The target was a Chamaesiphon response regulator with a CheY-like receiver domain and a winged-helix DNA-binding domain, though the sequence used may cover only one domain.

Target sequence: MKKILIVEDSPSERDLITLYLKNNNYQVISTDNAEDGMELAANQQPDAIVTDITMEGINGFEFCRLLKAYPDTSQIPIIACTARDRDLDRFWGQKQGMDIYITKPYSEQELVTAIESIIK

Starting minibinder, 79 residues: NPSSLGSEESRRRLAAALKKLLPILKAFDKSVYKREMRIAEEEGDEESGFYMILREAVEDPEFVREIIPEIEAELKKLQ

In silico complex, binder last:
Amino acid sequence: MKKILIVEDSPSERDLITLYLKNNNYQVISTDNAEDGMELAANQQPDAIVTDITMEGINGFEFCRLLKAYPDTSQIPIIACTARDRDLDRFWGQKQGMDIYITKPYSEQELVTAIESIIK
Amino acid sequence: NPSSLGSEESRRRLAAALKKLLPILKAFDKSVYKREMRIAEEEGDEESGFYMILREAVEDPEFVREIIPEIEAELKKLQ
């Protein structure tokens, strides 16, 4: 069973993403901040990470950069989710190592398709 | 990644944004970056990729030297 780490500071969004992924036979680990996300990624070795970009403290761009900087977590594929699609957000996210960029609102199928495309 | 870009309009808008950003970075001057960041803050844009790139440029001068050729390469790809 594939394991997905969710990093999302909105409880309702975390619950929704969790429901979507469990409906599709994923094991889910979730947290509301990037600092705990770093520890969970290293210790739990998820098959992919779904992260919000807009977070207090370490934001999603910085989170991605940190994950890619450490050998233990650098190969974990990253899906970014954001409420908006600004012209440079995709460029910056891709430079930080994000593999897929999804704009809210997204459907269950959009999220699952994105995960399937990066997990083998 | 070409498959992650949306329409041709999205490609044009990205190219235009990168063309605006490039001369700002090439100033190699933190005060220029900070001025642009303040403008973005006043417009409510402090969580955009534009803002984040400038914030990184303020914090890490080597990042500026590294990102400029990457922006130039991306512009070439978007043609």

Every structure here, and every gain, loss or tie in binding, was computed rather than measured.

The first variant was G49K, in the binder's third helix, where the backbone of Gly49 hydrogen-bonded to the target's Asp89. Next to the starting design, which served as the initial baseline, this variant was predicted to bind worse. Its placement on the target was too uncertain for new contacts to be read. Glycine has no side chain, so it may have let the helix approach the target more closely than lysine could. The baseline stayed as it was.

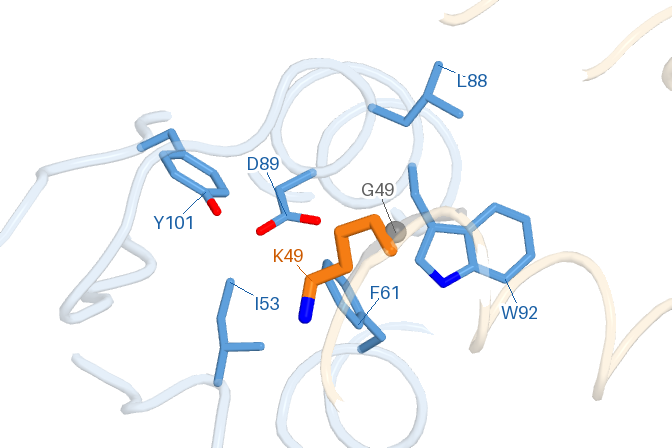
G49K laid onto the earlier design's pose near the target's Leu88, Asp89 and Trp92, with the old residue in gray, the new side chain in orange and target residues in blue. The close-ups each come from a single predicted structure, whose polar contacts are dashed; the discussion ignores those that don't recur across predictions.

E74K reversed a charge in the binder's fourth helix, where Glu74 lay against the target's Phe91. When the swap was modeled, the complex was stabilized, and the variant became the baseline. Lys74 had no consistent partner on the target in this model, and a salt bridge between the binder's Glu56 and the target's Arg65 disappeared. The contacts did not explain the gain.

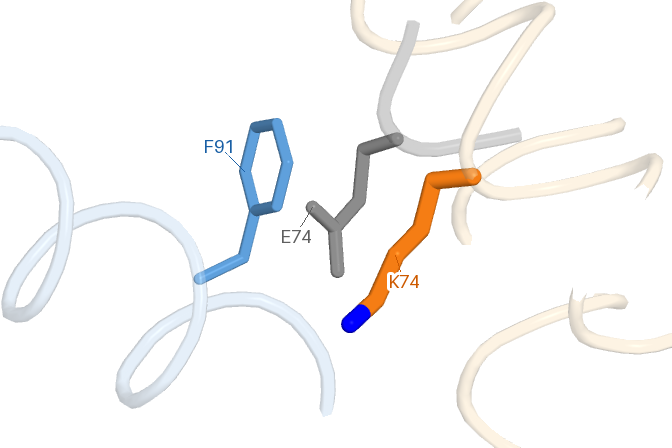
E74K beside the target's Phe91.

E47D shortened an acidic side chain in the loop leading into the binder's third helix. In the baseline, Glu47 made a backbone hydrogen bond with the target's Arg84. Grafting E47D onto that design improved its predicted grip, and the swap was carried forward. Asp47 rested against the target's Thr54 and Asn59, hydrogen-bonded to Thr54, and engaged Arg86 through both a salt bridge and a backbone hydrogen bond. The binder's Gly44 picked up a backbone hydrogen bond to the target's Arg84, and the bridge from Glu56 to the target's Arg65 returned. Aspartate holds the same charge closer to the main chain, which probably fitted these polar target loops better.

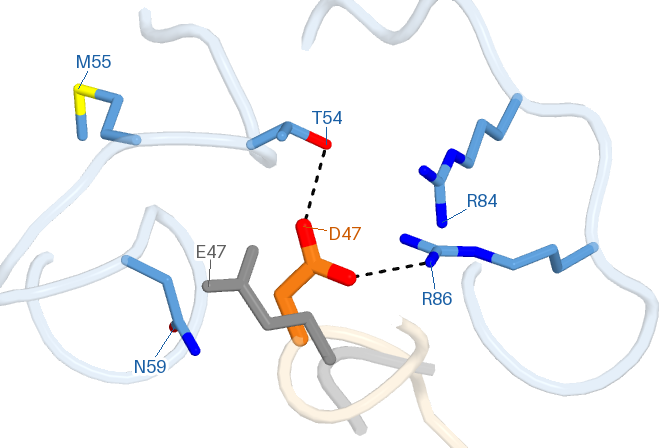
E47D with the target's Thr54, Asn59, Arg84 and Arg86.

L5F put an aromatic ring in the loop at the binder's N-terminus, where Leu5 had no lasting contact with the target. Predicted affinity was essentially conserved. Phe5 found no regular partner either, so the ring apparently had nothing to add. The swap was not kept.

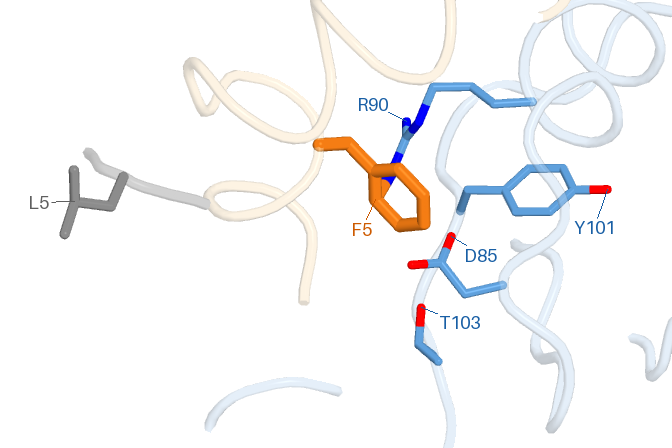
L5F with the old binder laid onto the new pose, near the target's Asp85, Arg90, Tyr101 and Thr103.

F50E replaced an aromatic residue with an acid in the binder's third helix, where Phe50 sat against the target's Leu88. Compared with the baseline, the variant was predicted to bind better, and it took over as the baseline. Glu50 still touched Leu88, so that contact did not require a ring. The extra negative charge may have suited a site that includes the target's Arg84 and Arg86, but no new salt bridge appeared, and the reason remained unclear.

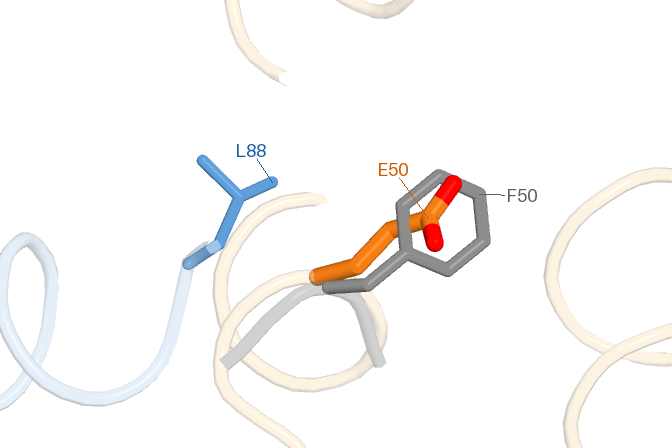
F50E beside the target's Leu88.

E56L, farther along the same binder helix, changed the glutamate that formed a salt bridge with the target's Arg65. The modeled complex became more stable, and the swap joined the baseline. Leu56 nestled against both Arg65 and Trp92 of the target. Contacts also shifted along the binder's first helix: Ser10 gained a hydrogen bond to the target's Asp87, and Leu14 settled against Asp87 and Leu88. Meanwhile, the binder's Arg13 lost its salt bridge and hydrogen bond with the target's Asp85, and Ala17 moved off the target's Asp87. Leucine can cover both a tryptophan ring and the hydrocarbon stem of an arginine, which may have been worth more than the original charge pair.

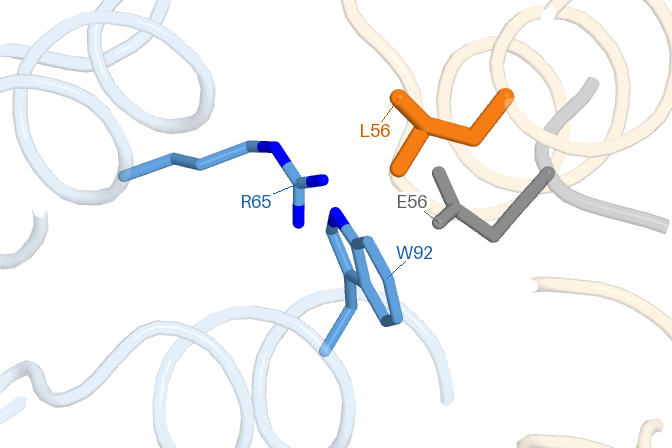
E56L with the target's Arg65 and Trp92.

M52K introduced a positive charge into the binder's third helix, where Met52 fitted among the target's Phe61, Glu62, Arg65 and Trp92. Adding it to the baseline greatly loosened the predicted grip, and it was dropped. No reliable binding arrangement emerged. Lysine is about as long as methionine, so the likelier problem was its charge, which would have sat close to the target's positive Arg65.

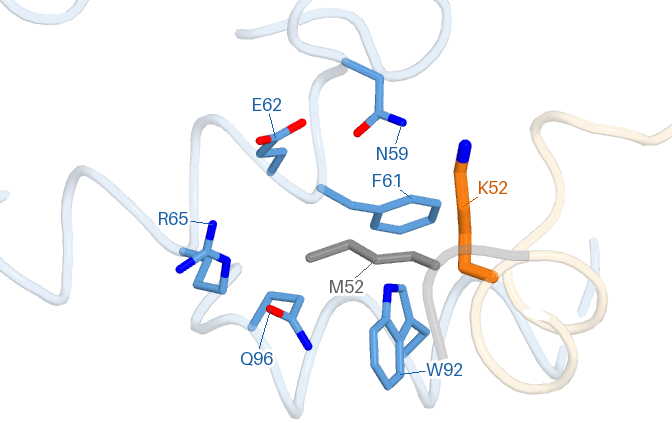
M52K among the target's Phe61, Glu62, Arg65 and Trp92.

L5F was then tried on the updated baseline, in which the binder's Leu5 still had no persistent target contact. The swap left computed affinity about where it was and was not adopted. Phe5 also stayed out of the interface, which suggested that the intervening swaps had not given this loop a role in binding.

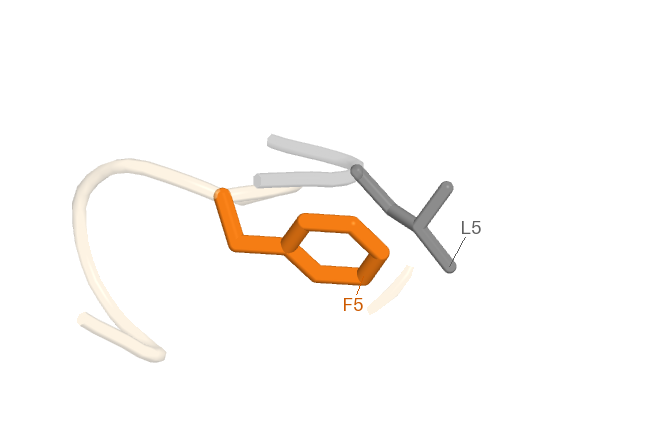
L5F with the old binder laid onto the new pose and no target residue close enough to draw.

L14R changed a residue of the binder's first helix that was seated against the target's Asp87, Leu88 and Phe91. This variant was predicted to bind far worse than the baseline and was discarded. It could not be positioned on the target with confidence. Arginine could in principle have paired with Asp87, but Leu88 and Phe91 are hydrophobic, and a long, charged side chain probably could not replace leucine against them.

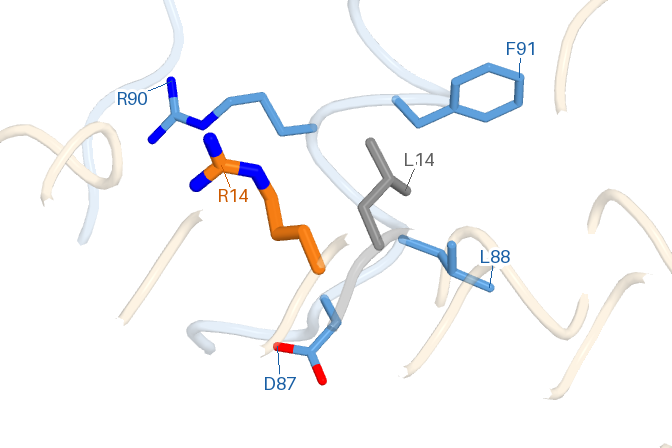
L14R with the target's Asp87, Leu88, Arg90 and Phe91.

E70Y exchanged an acid for an aromatic residue in the binder's fourth helix, where Glu70 formed a salt bridge with the target's Lys95. In the model, the complex was strongly destabilized, so the baseline kept Glu70. Tyr70 leaned on the target's Phe91 and Lys95 but could not supply the charge pair. The binder's Ser10 lost its hydrogen bond to the target's Asp87, and Leu14 came away from Asp87 and Leu88. In exchange, the binder's Arg13, Ala17 and Gly44 regained contacts with the target's Asp85, Asp87 and Arg84, respectively. The lost salt bridge and the disturbed first helix probably cost more than the ring contributed.

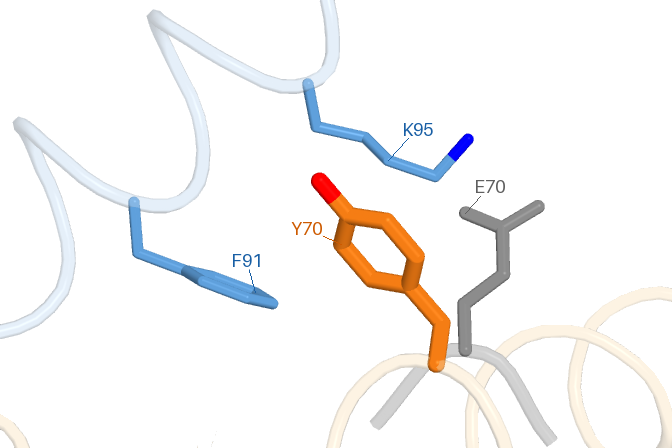
E70Y with the target's Phe91 and Lys95.

D47V placed a branched, nonpolar side chain in the binder loop before the third helix. In the current baseline, Asp47 touched the target's Thr54, hydrogen-bonded to Asn59 and made a backbone hydrogen bond with Arg84. Grafting in valine sharply weakened the predicted hold on the target, and the swap was rejected. Val47 kept the backbone bond and contacted the target's Ile53, Thr54, Asn59 and Phe61, but the hydrogen bond to Asn59 was gone. Broader packing apparently could not substitute for a short, acidic side chain near polar groups and arginines.

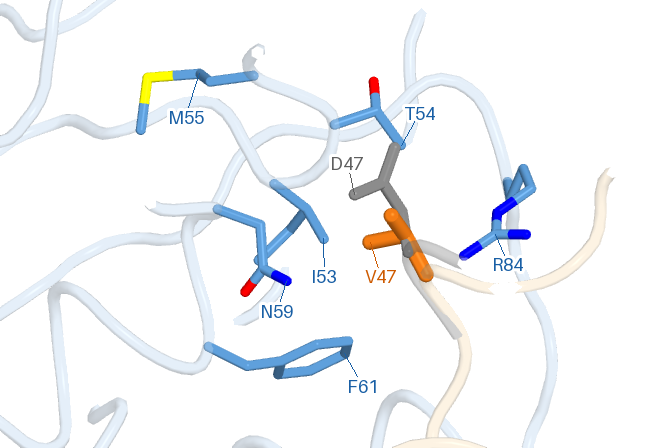
D47V with the target's Ile53, Thr54, Asn59, Phe61 and Arg84.

M52D put a short acid in place of the binder's Met52, which still contacted the target's Phe61, Glu62, Arg65 and Trp92. Introduced into the binder, it improved predicted affinity and became part of the baseline. Asp52 stayed against Phe61 and Trp92, added a hydrogen bond to Trp92 and formed a salt bridge with Arg65. The binder's Asp47 traded its hydrogen bond with the target's Asn59 for one with Thr54 and gained a salt bridge to Arg84. One possible cost was that the binder's Arg55 now lay near the like-charged Arg65 of the target. Taken with M52K, the result suggested that the sign of the charge mattered at position 52, where an acid could pair with Arg65 and accept a hydrogen bond from the tryptophan ring's NH.

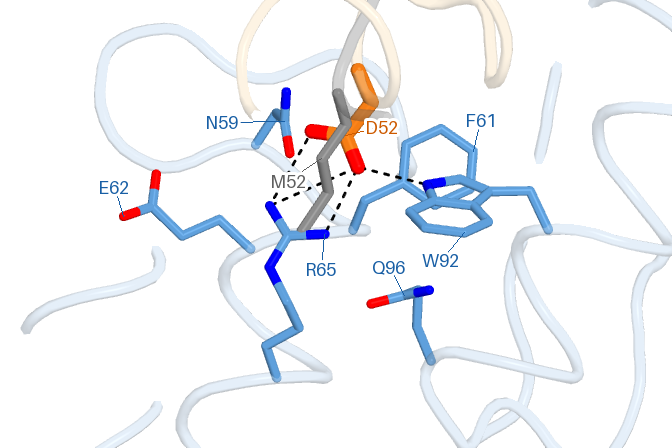
M52D among the target's Phe61, Glu62, Arg65 and Trp92.

S4D added a negative charge to the binder's N-terminal loop, where Ser4 made no sustained contact with the target. The variant was expected to bind about as well as the baseline, which was retained. Asp4 did not engage the target either, and the charge was presumably too remote to matter.

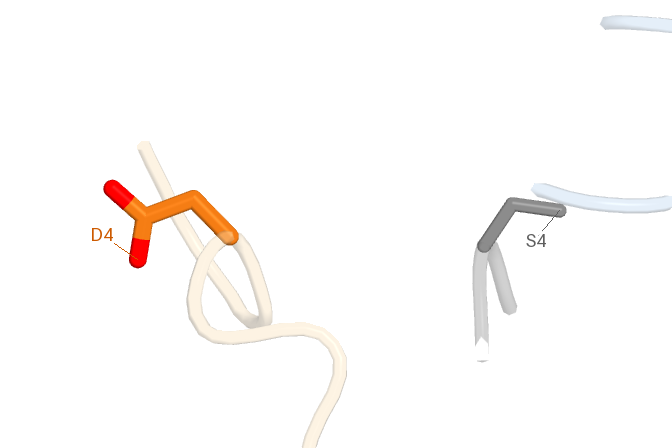
S4D with the old binder laid onto the new pose and no target residue within drawing range.

L5F came up again, now on the baseline carrying M52D, with the binder's Leu5 still free of any regular target contact. The modeled complex was practically unaffected, and leucine stayed. As before, Phe5 had no stable partner, which probably accounted for the tie.

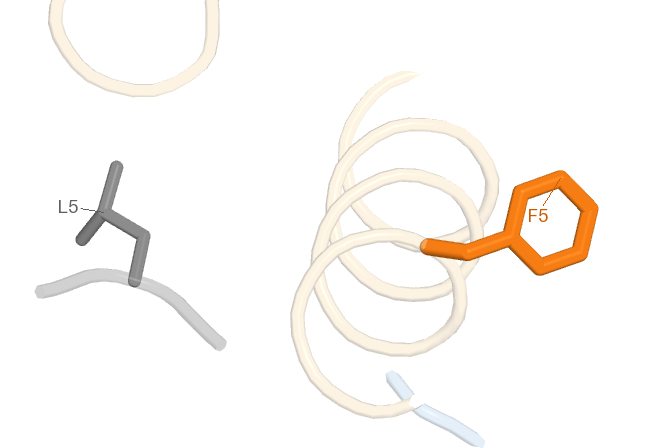
L5F with the old binder superimposed on the new pose and no target residue near enough to show.

D45E lengthened the acid in the binder loop that formed salt bridges with the target's Arg84 and Arg86. Grafted onto the baseline, it left the predicted grip more or less unchanged and was not carried forward. Glu45 paired with the same arginines. Their long, flexible side chains could probably adjust to either acid, whereas at nearby position 47 length had made a difference.

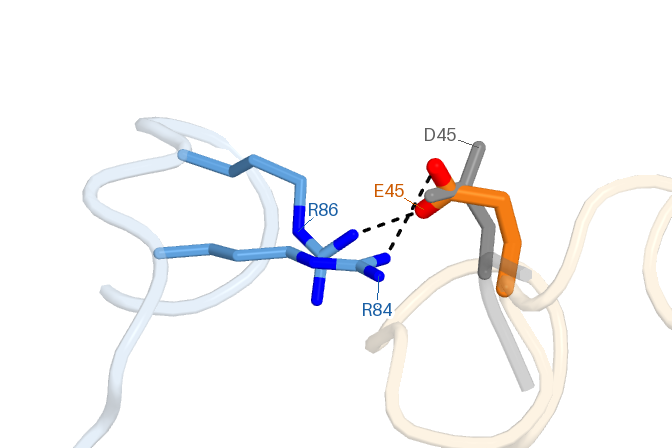
D45E with the target's Arg84 and Arg86.

G49Y put a large aromatic side chain at the binder's Gly49, whose backbone still hydrogen-bonded to the target's Asp89. Predicted affinity was severely compromised, and the baseline kept glycine. As with G49K, the model gave no dependable placement on the target. Lysine and tyrosine differ in chemistry but are both large, so lack of room was the simplest inference.

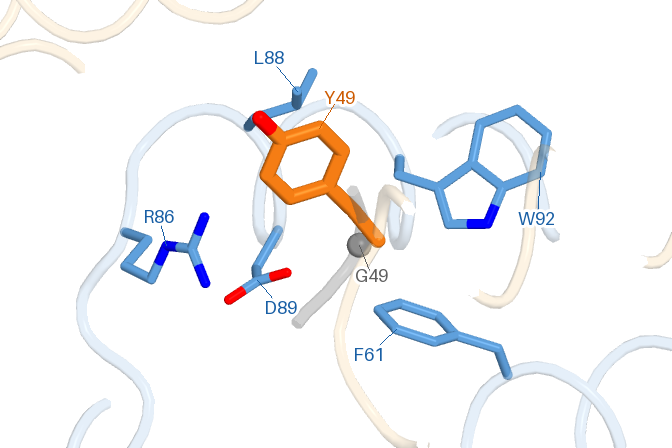
G49Y with the target's Phe61, Arg86, Leu88, Asp89 and Trp92.

The best design overall was E47D+F50E+M52D+E56L+E74K. It was predicted to bind far better than the starting design, and its interface was modeled with confidence.

Final sequence: NPSSLGSEESRRRLAAALKKLLPILKAFDKSVYKREMRIAEEEGDEDSGEYDILRLAVEDPEFVREIIPEIEAKLKKLQ

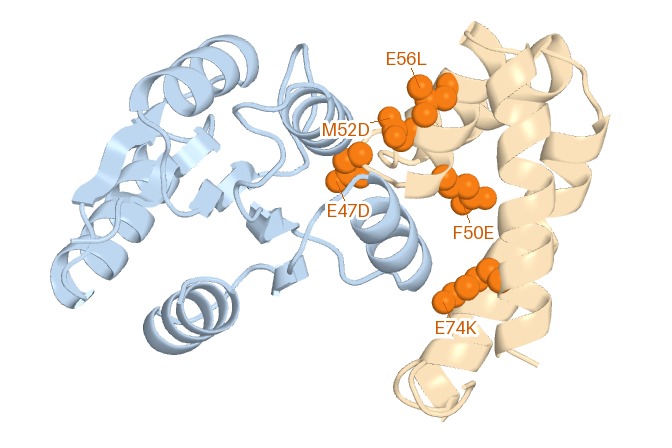
The whole final complex, with the target in pale blue, the binder in pale orange and the side chains that differ from the start as orange spheres.

The predictions favored a binder that covered the target's hydrophobic Leu88, Phe91 and Trp92 with nonpolar side chains. The binder's Leu14, Ala17 and Leu18 did this around Leu88 and Phe91, while its Ile53, Leu56, Phe63 and Ile67 gathered around Trp92. Of these, only positions 14 and 56 were varied, and at both leucine did better than the charged alternative. Beside this patch, the binder's Ser10 and Arg13 supplied a hydrogen bond and a salt bridge to the target's Asp87.

Around that core, the models favored acids facing the target's basic residues. That meant aspartate or glutamate at binder position 45 and the shorter aspartate at 47 for Arg84 and Arg86, aspartate at 52 for Arg65 and Trp92, and glutamate at 70 for Lys95. Glu50 and Lys74 were also preferred, without a clear structural reason, although Lys74 did touch the target's Phe91 in the final model. The swaps tried at binder positions 4 and 5 made little difference. The predictions argued for keeping glycine at 49, close to the target's Asp89, and for avoiding bulk there, a positive charge at 14 or 52, and the exchange of the acid at 47 or 70 for a more hydrophobic side chain.